A binder for this site on a Corynebacterium cupin has to cover exposed nonpolar side chains on a β-sheet while accommodating the lysines, arginines and glutamates around them. The starting design is a 65-residue helical minibinder. All structures and outcomes here are model predictions, so experiments might show different effects on binding.

Target sequence: MDNLDTKARDLLAKAINSAHGRAAKIIINEGHLRQTAIALAKGTETSEHNAPKCESVLVLMGEIAIGDAIVGEGEFFVPDADRRTVTANEHSVYLLTTVV

Starting binder: SEREEKQRLTRETRRLLAKAKRTAANQGAVTAAEAHVNILLAQGPDVEIDDLKQLIKMLKVVLAQ

Predicted starting complex, target first:
Amino acid sequence: MDNLDTKARDLLAKAINSAHGRAAKIIINEGHLRQTAIALAKGTETSEHNAPKCESVLVLMGEIAIGDAIVGEGEFFVPDADRRTVTANEHSVYLLTTVV
Amino acid sequence: SEREEKQRLTRETRRLLAKAKRTAANQGAVTAAEAHVNILLAQGPDVEIDDLKQLIKMLKVVLAQ
Repeated sequence: MDNLDTKARDLLAKAINSAHGRAAKIIINEGHLRQTAIALAKGTETSEHNAPKCESVLVLMGEIAIGDAIVGEGEFFVPDADRRTVTANEHSVYLLTTVV
Repeated sequence: SEREEKQRLTRETRRLLAKAKRTAANQGAVTAAEAHVNILLAQGPDVEIDDLKQLIKMLKVVLAQ
């Protein structure tokens, strides 16, 4: 049975085994709605990126830092439009939702 | 080959993003789309062909606005 938890675990394994400590997979791409799962090995940091106005982050596994916010498993965060760095405090998977 | 197909789809993805930056009516949507392009392409050679196709689908929605 495929579900989001299974996809998250598989994606995290891919990230841990990758050279850059990260992996991503598009989960939903329907009309204007996008959801992308991102896995980060512990200690991995993303480069700078601008947060779109219609964006949310849901942590499926682990814990990430987004700017000043610490977001853990089962928690969600709606970023401001400001540029943010994401750092994995633990092996983590999060779901990024945007409207295009 | 798979590598050649990924390269082709990556070039098409970047071409459509550049077009959207120049011409799309909703530049907020372009910003959102670019974030997804950058996230997926940061995987380098590990990016999946299906995800590249999904990025192209997304950019066409943005361009159709």

Each step mutates the parent, meaning the best design so far.

## Step 1: Along helix 2

What happens with G28E, A35Q, H36I and L40I?

Result: The variant far outperforms the starting design in silico and becomes the parent. I36 gives up histidine's hydrogen bonds to target T36 and T98 but still packs against target R34 and T98, suggesting that nonpolar contact suffices here. I40 covers target A24 and I26 as leucine did. E28 adds contact with target K53, while Q35 finds no steady partner. No single mutation can take the credit.

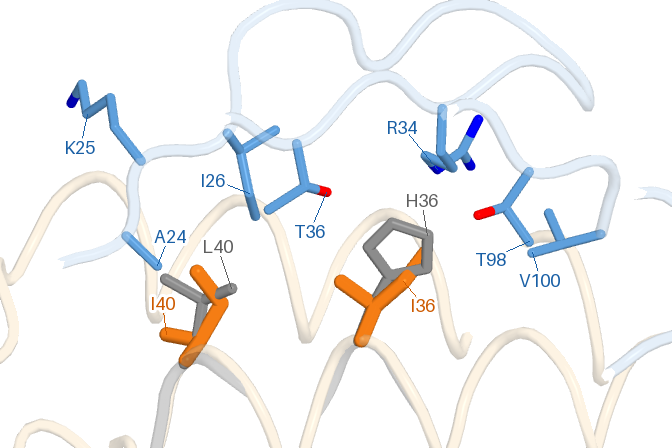
H36I and L40I near target A24, I26, R34 and T98, with old side chains gray, new ones orange and target residues blue. Here and below, any dashes link polar atoms that lie close in one sampled model; the description keeps to bonds found in a majority of the models.

## Step 2: Positions 28, 35 and 54

How do E28Y, Q35K and Q54N fare together?

Result: They underperform the parent by a wide margin in silico. K35 forms salt bridges with target E48 and E55, but Y28 only grazes target K53, and the shorter N54 loses a backbone hydrogen bond to target N29. Those losses, or the cost of stripping water from charged groups, may outweigh the new pairing.

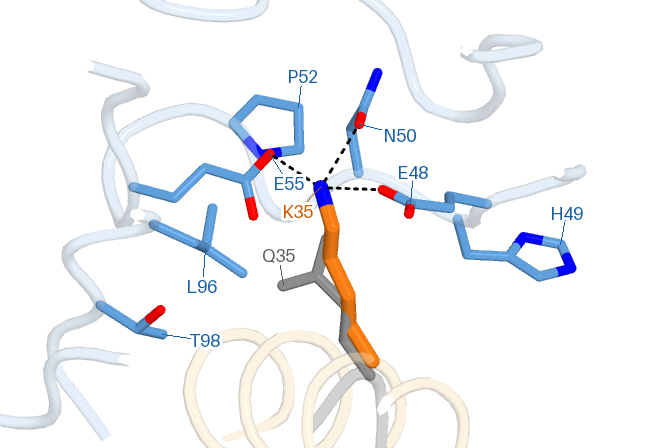
Q35K near target E48, N50, E55 and L96.

## Step 3: Threonine to isoleucine

What comes of T13I, T23I and T31I?

Result: This set outperforms the parent in silico and is carried forward. I13 and I23, in helix 1, have no steady target contact, and I31 just brushes the target's N50–P52 loop. Binder D51 also regains packing on target I26. These small changes explain little, though isoleucine's greater helix propensity could help the fold.

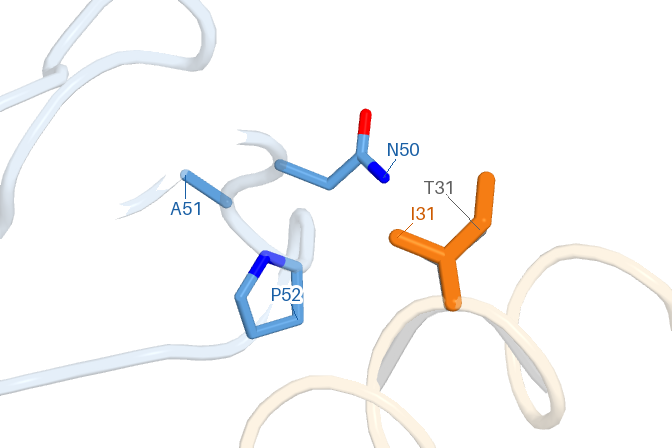
T31I beside target N50, A51 and P52.

## Step 4: Helices 2 and 3

What do A29P, I36M, D51L and L55I do?

Result: In silico, the variant underperforms badly, and the model cannot place it reliably. In the parent, A29 meets target V100, I36 meets target R34 and T98, and D51 and L55 rest on target I26. Leucine cannot keep D51's salt bridge to target K25, and proline may distort helix 2, but the cause is unresolved.

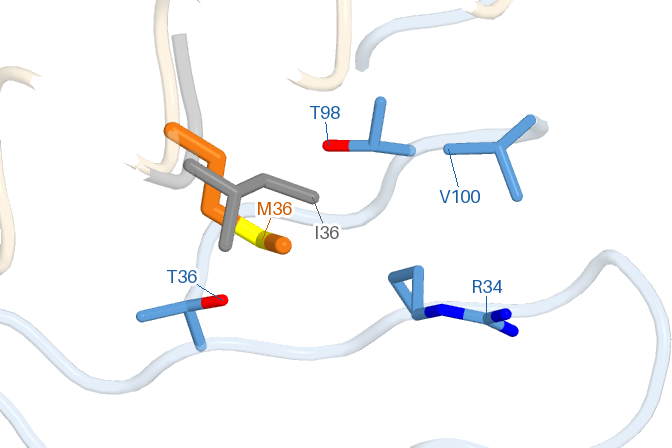
I36M near target R34, T36 and T98, with the variant laid onto the parent's pose.

## Step 5: Positions 34, 36, 39 and 57

How does the binder respond to E34A, I36Y, I39V and K57M?

Result: It greatly underperforms the parent in silico, with no dependable binding arrangement. Valine shortens the side chain that rested on target I38, tyrosine adds bulk beside target R34, and methionine lacks the amine that lets K57 hydrogen-bond to the target's N29 backbone. Any of these could contribute; binder E34 had no steady partner to lose.

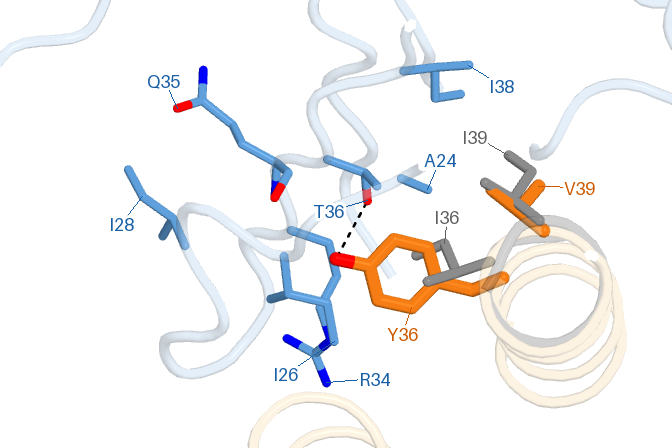
I36Y and I39V near target I26, R34, T36 and I38.

## Step 6: Positions 32, 51, 54 and 65

What follows from A32I, D51S, Q54V and Q65M?

Result: The combination underperforms heavily in silico. I32 sits against target T98 and V100, where alanine met target P52. S51 drops the salt bridge to target K25, V54 the hydrogen bonds to target N29, and M65 those to target H32 and V100. The remaining packing seems a poor substitute for these polar links.

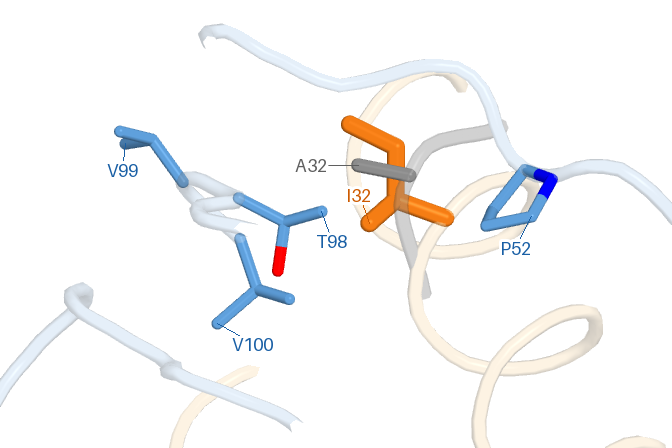
A32I among target P52, T98 and V100.

## Step 7: Late in helix 3

What does V61E do alone?

Result: It outperforms the parent in silico and takes its place. Valine scarcely reached target G31, H32 and R34, whereas the longer, negatively charged glutamate forms a salt bridge with that arginine. This probably accounts for the gain, which comes even though binder Q65 lets go of target H32 and binder M58 leaves target V100.

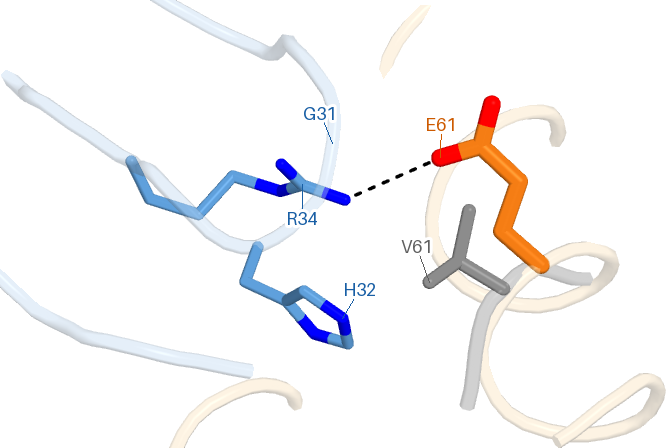
V61E beside target G31, H32 and R34.

## Step 8: The face of helix 2

How do A32M, Q35T, I39F and Q43I compare with the parent?

Result: They underperform it by far in silico. The binder shifts, with F39 spreading from target I38 to R22, A24 and T46, and M32 trading target V100 for L96. T35 loses the hydrogen bond to target E55 that Q35 makes in the current parent, and I43 loses the one to the target's A24 backbone. Extra bulk may be displacing the helix.

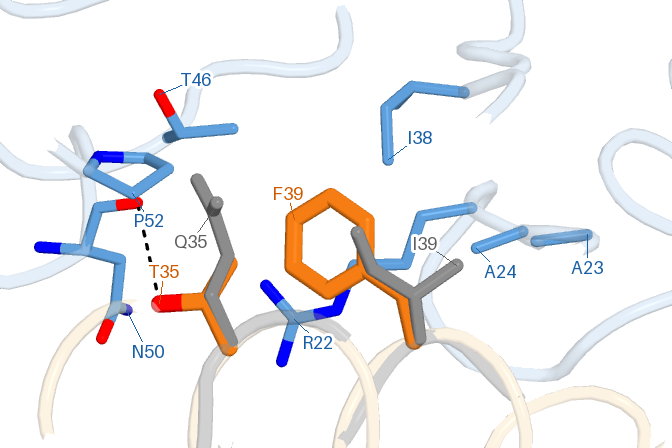
I39F and Q35T near target R22, I38, N50 and P52, with the parent laid onto the new pose.

## Step 9: Phenylalanines and a serine

What is the effect of A32F, Q35S, I40F and L55F?

Result: The design falls far behind, underperforming the parent in silico. F32 extends to target R34 and T98, and F55 stays on target I26, but F40 moves off that isoleucine. S35 loses target E55 and L96. The binder again changes position, suggesting that the rings do not all fit the parent's arrangement.

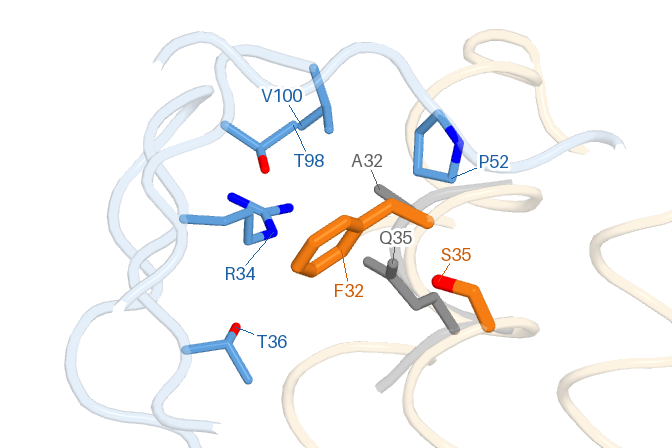
A32F and Q35S near target R34, P52, T98 and V100, with the parent laid onto the new pose.

## Step 10: Positions 36, 40 and 57

Where do I36E, I40R and K57H leave the design?

Result: It underperforms severely in silico, and its placement is uncertain. Charges replace the isoleucines that packed on target R34, A24 and I26, and histidine has less reach than lysine toward target N29. Burying charge on this largely nonpolar patch is a plausible cause, even with target R34 available to glutamate.

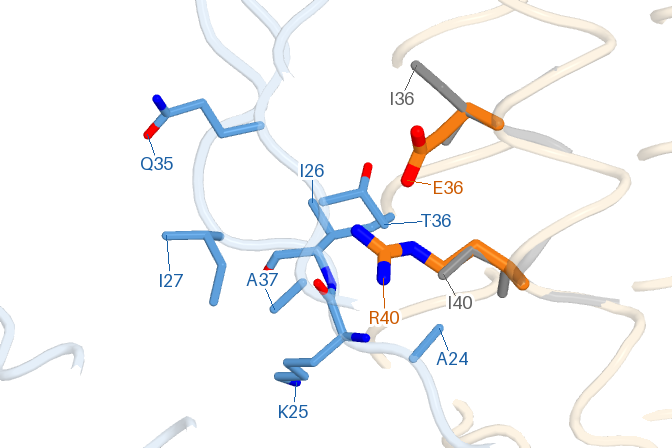
I40R and I36E near target A24, I26 and T36, with the variant laid onto the parent's pose.

## Step 11: Both helices and their connecting loop

What happens with I31V, I36Y, D46N and K57L?

Result: Together they underperform in silico by a large margin. Y36 adds packing on target I26 and a hydrogen bond to target T36, so tyrosine can be accommodated, and N46 gains a hydrogen bond to the target's R22 backbone. However, V31 loses target N50 and P52, L57 loses target N29, and binder E28, A29 and Q35 also shed contacts. The losses apparently dominate.

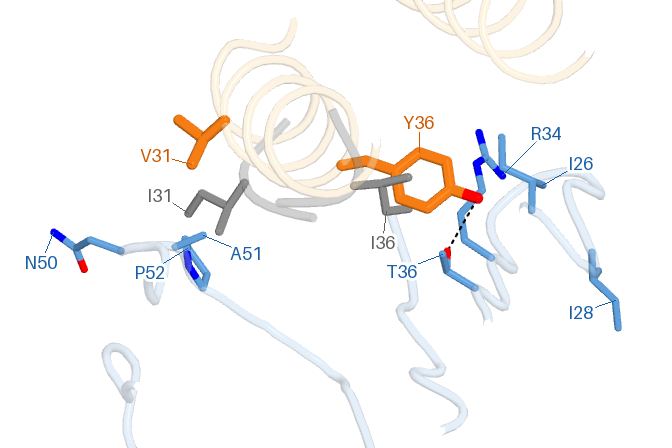
I36Y and I31V near target I26, T36, N50 and P52.

## Step 12: The middle of helix 3

How does K57T fare alone?

Result: The mutant underperforms the parent in silico. Lysine hydrogen-bonded to the target's N29 backbone, but threonine makes no steady contact, and binder Q54 also loses a hydrogen bond to that asparagine. Reach combined with a good donor seems to matter, consistent with the other replacements tried here.

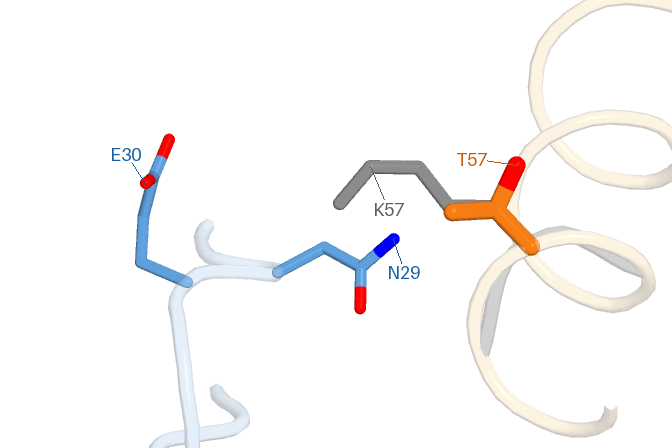
K57T beside target N29 and E30.

## Step 13: Positions 32, 34 and 46

What do A32G, E34A and D46I change?

Result: The variant roughly matches the parent in silico, and the parent stays. G32 retains only a faint touch on target P52 and V100, and A34, like the glutamate, has no steady partner. I46 keeps the backbone hydrogen bond to target K14 and adds packing on target K14 and A23. The effects may be small or may cancel.

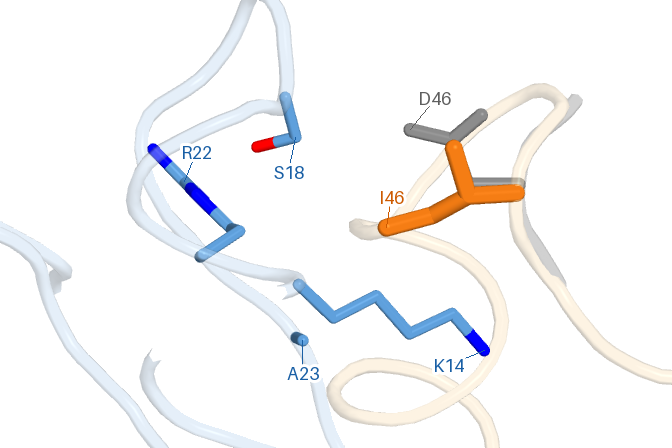
D46I near target K14, R22 and A23.

## Step 14: A loop charge

What happens when E48K reverses a charge on the binder?

Result: This single mutation greatly underperforms in silico. Glutamate formed salt bridges with target K14 and K25, while lysine finds no steady partner. The binder shifts, losing contacts as far away as target N50, K53 and V100. The acid therefore seems to anchor the whole arrangement, and a positive charge is probably repelled.

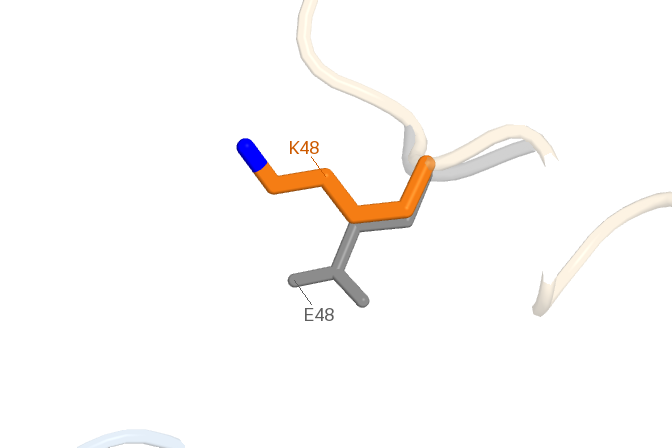
E48K, with the parent laid onto the new pose and no target residue close enough to draw.

## Step 15: Position 61

What does E61I do?

Result: Isoleucine underperforms glutamate in silico. Much like the original valine, it only skims target G31, H32 and R34, and the salt bridge disappears. Binder Q65 and M58 recover their earlier contacts, while K57 loses its hydrogen bond. This mirrors step 7 and supports charge pairing as glutamate's advantage.

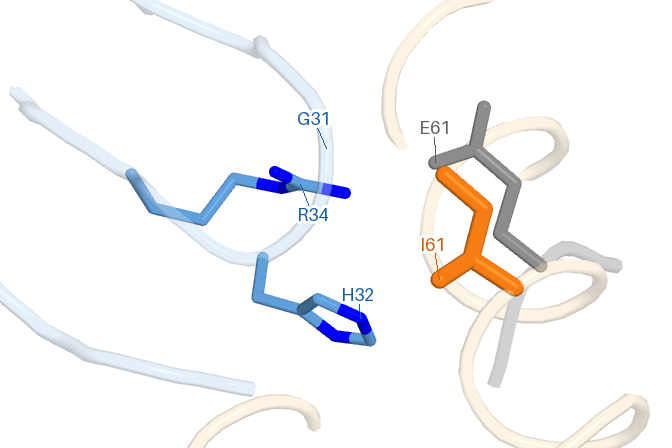
E61I beside target G31, H32 and R34.

## Step 16: Charged positions

How do E48R, K57Q and E61Q perform as a set?

Result: In silico they underperform the parent substantially. R48 brings positive charge close to target K14, Q57 hardly reaches target N29, and Q61 swaps the salt bridge with target R34 for a hydrogen bond to target N29. The binder shifts, and the outcome fits the single mutations at all three positions.

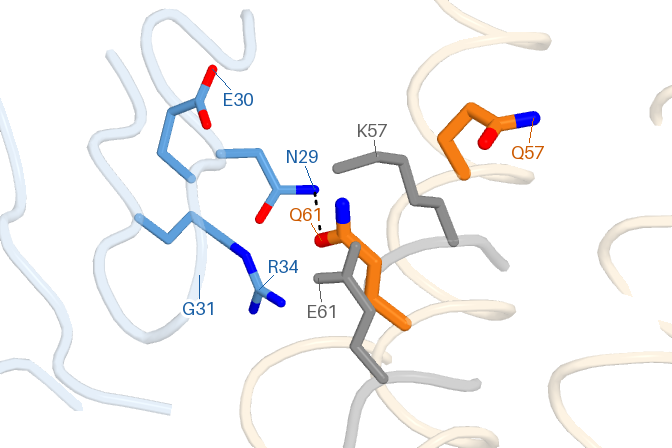
E61Q and K57Q near target N29, E30, G31 and R34.

## Step 17: Positions 33, 43 and 48

What comes of A33V, Q43R and E48Y?

Result: The variant underperforms by a wide gap in silico and has no trustworthy pose. Tyrosine removes the charge that paired with target K14 and K25. Arginine replaces the glutamine lying on target A23 and A24, adding positive charge near an already basic surface. Both are plausible causes, and valine's role near target V100 is unclear.

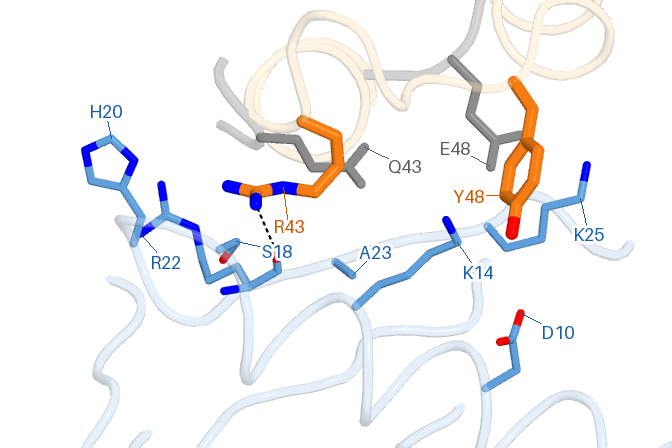
Q43R and E48Y near target K14, R22, A23 and K25.

## Step 18: Position 33

What does A33L do alone?

Result: Leucine underperforms alanine in silico. It packs on target V100, which alanine only grazed, but binder A32 loses that same valine, I31 loses target N50, and Q54 loses its backbone hydrogen bond to target N29. Although binder M58 gains contacts, the larger side chain appears to unsettle the surrounding fit.

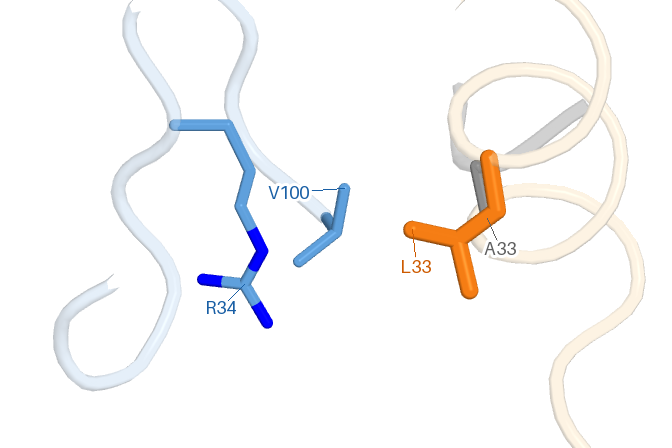
A33L near target R34 and V100.

## What this target asks of a binder

The best design overall comes from step 7 and far outperforms the start in silico. It carries T13I, T23I, G28E, T31I, A35Q, H36I, L40I and V61E.

Final binder: SEREEKQRLTREIRRLLAKAKRIAANQEAVIAAEQIVNIILAQGPDVEIDDLKQLIKMLKEVLAQ

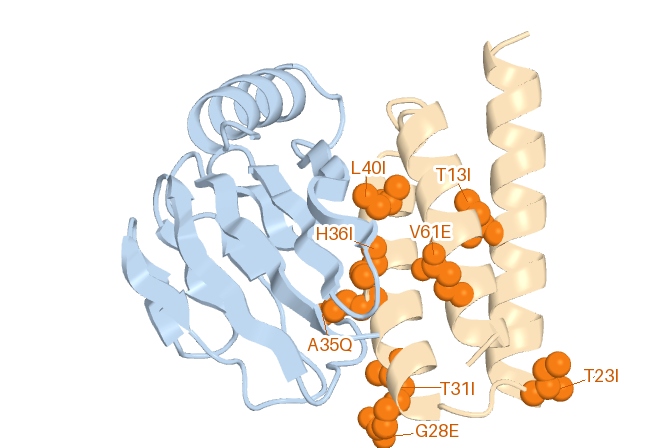
The final complex, with the target pale blue, the binder pale orange and side chains that differ from the start as orange spheres.

Which positions have the clearest preferences? The predictions favor binder E48 facing target K14 and K25, E61 facing target R34, and K57 reaching the target's N29 backbone. Small A33 beside target V100 is preferred to leucine. Single mutations support each choice.

What carries the rest of the interface? On the less certain evidence of grouped mutations, the predictions favor medium-sized aliphatic side chains: binder I36, I39, I40 and L55 over target R34, I38, A24 and I26, with I31 at the target's N50–P52 loop. Positions 29 and 32 appear best kept small near target V100. Around this core, binder Q35, Q43 and Q54 hydrogen-bond to target E55, A24 and N29, respectively, while binder D51 pairs with target K25.

What should be avoided? The predictions disfavor positive charge at binder position 48, loss of the acid at 61 and a short side chain at 57. More tentatively, they disfavor charged or aromatic replacements in the nonpolar core. An added contact is worth little in these models if it costs the surrounding fit.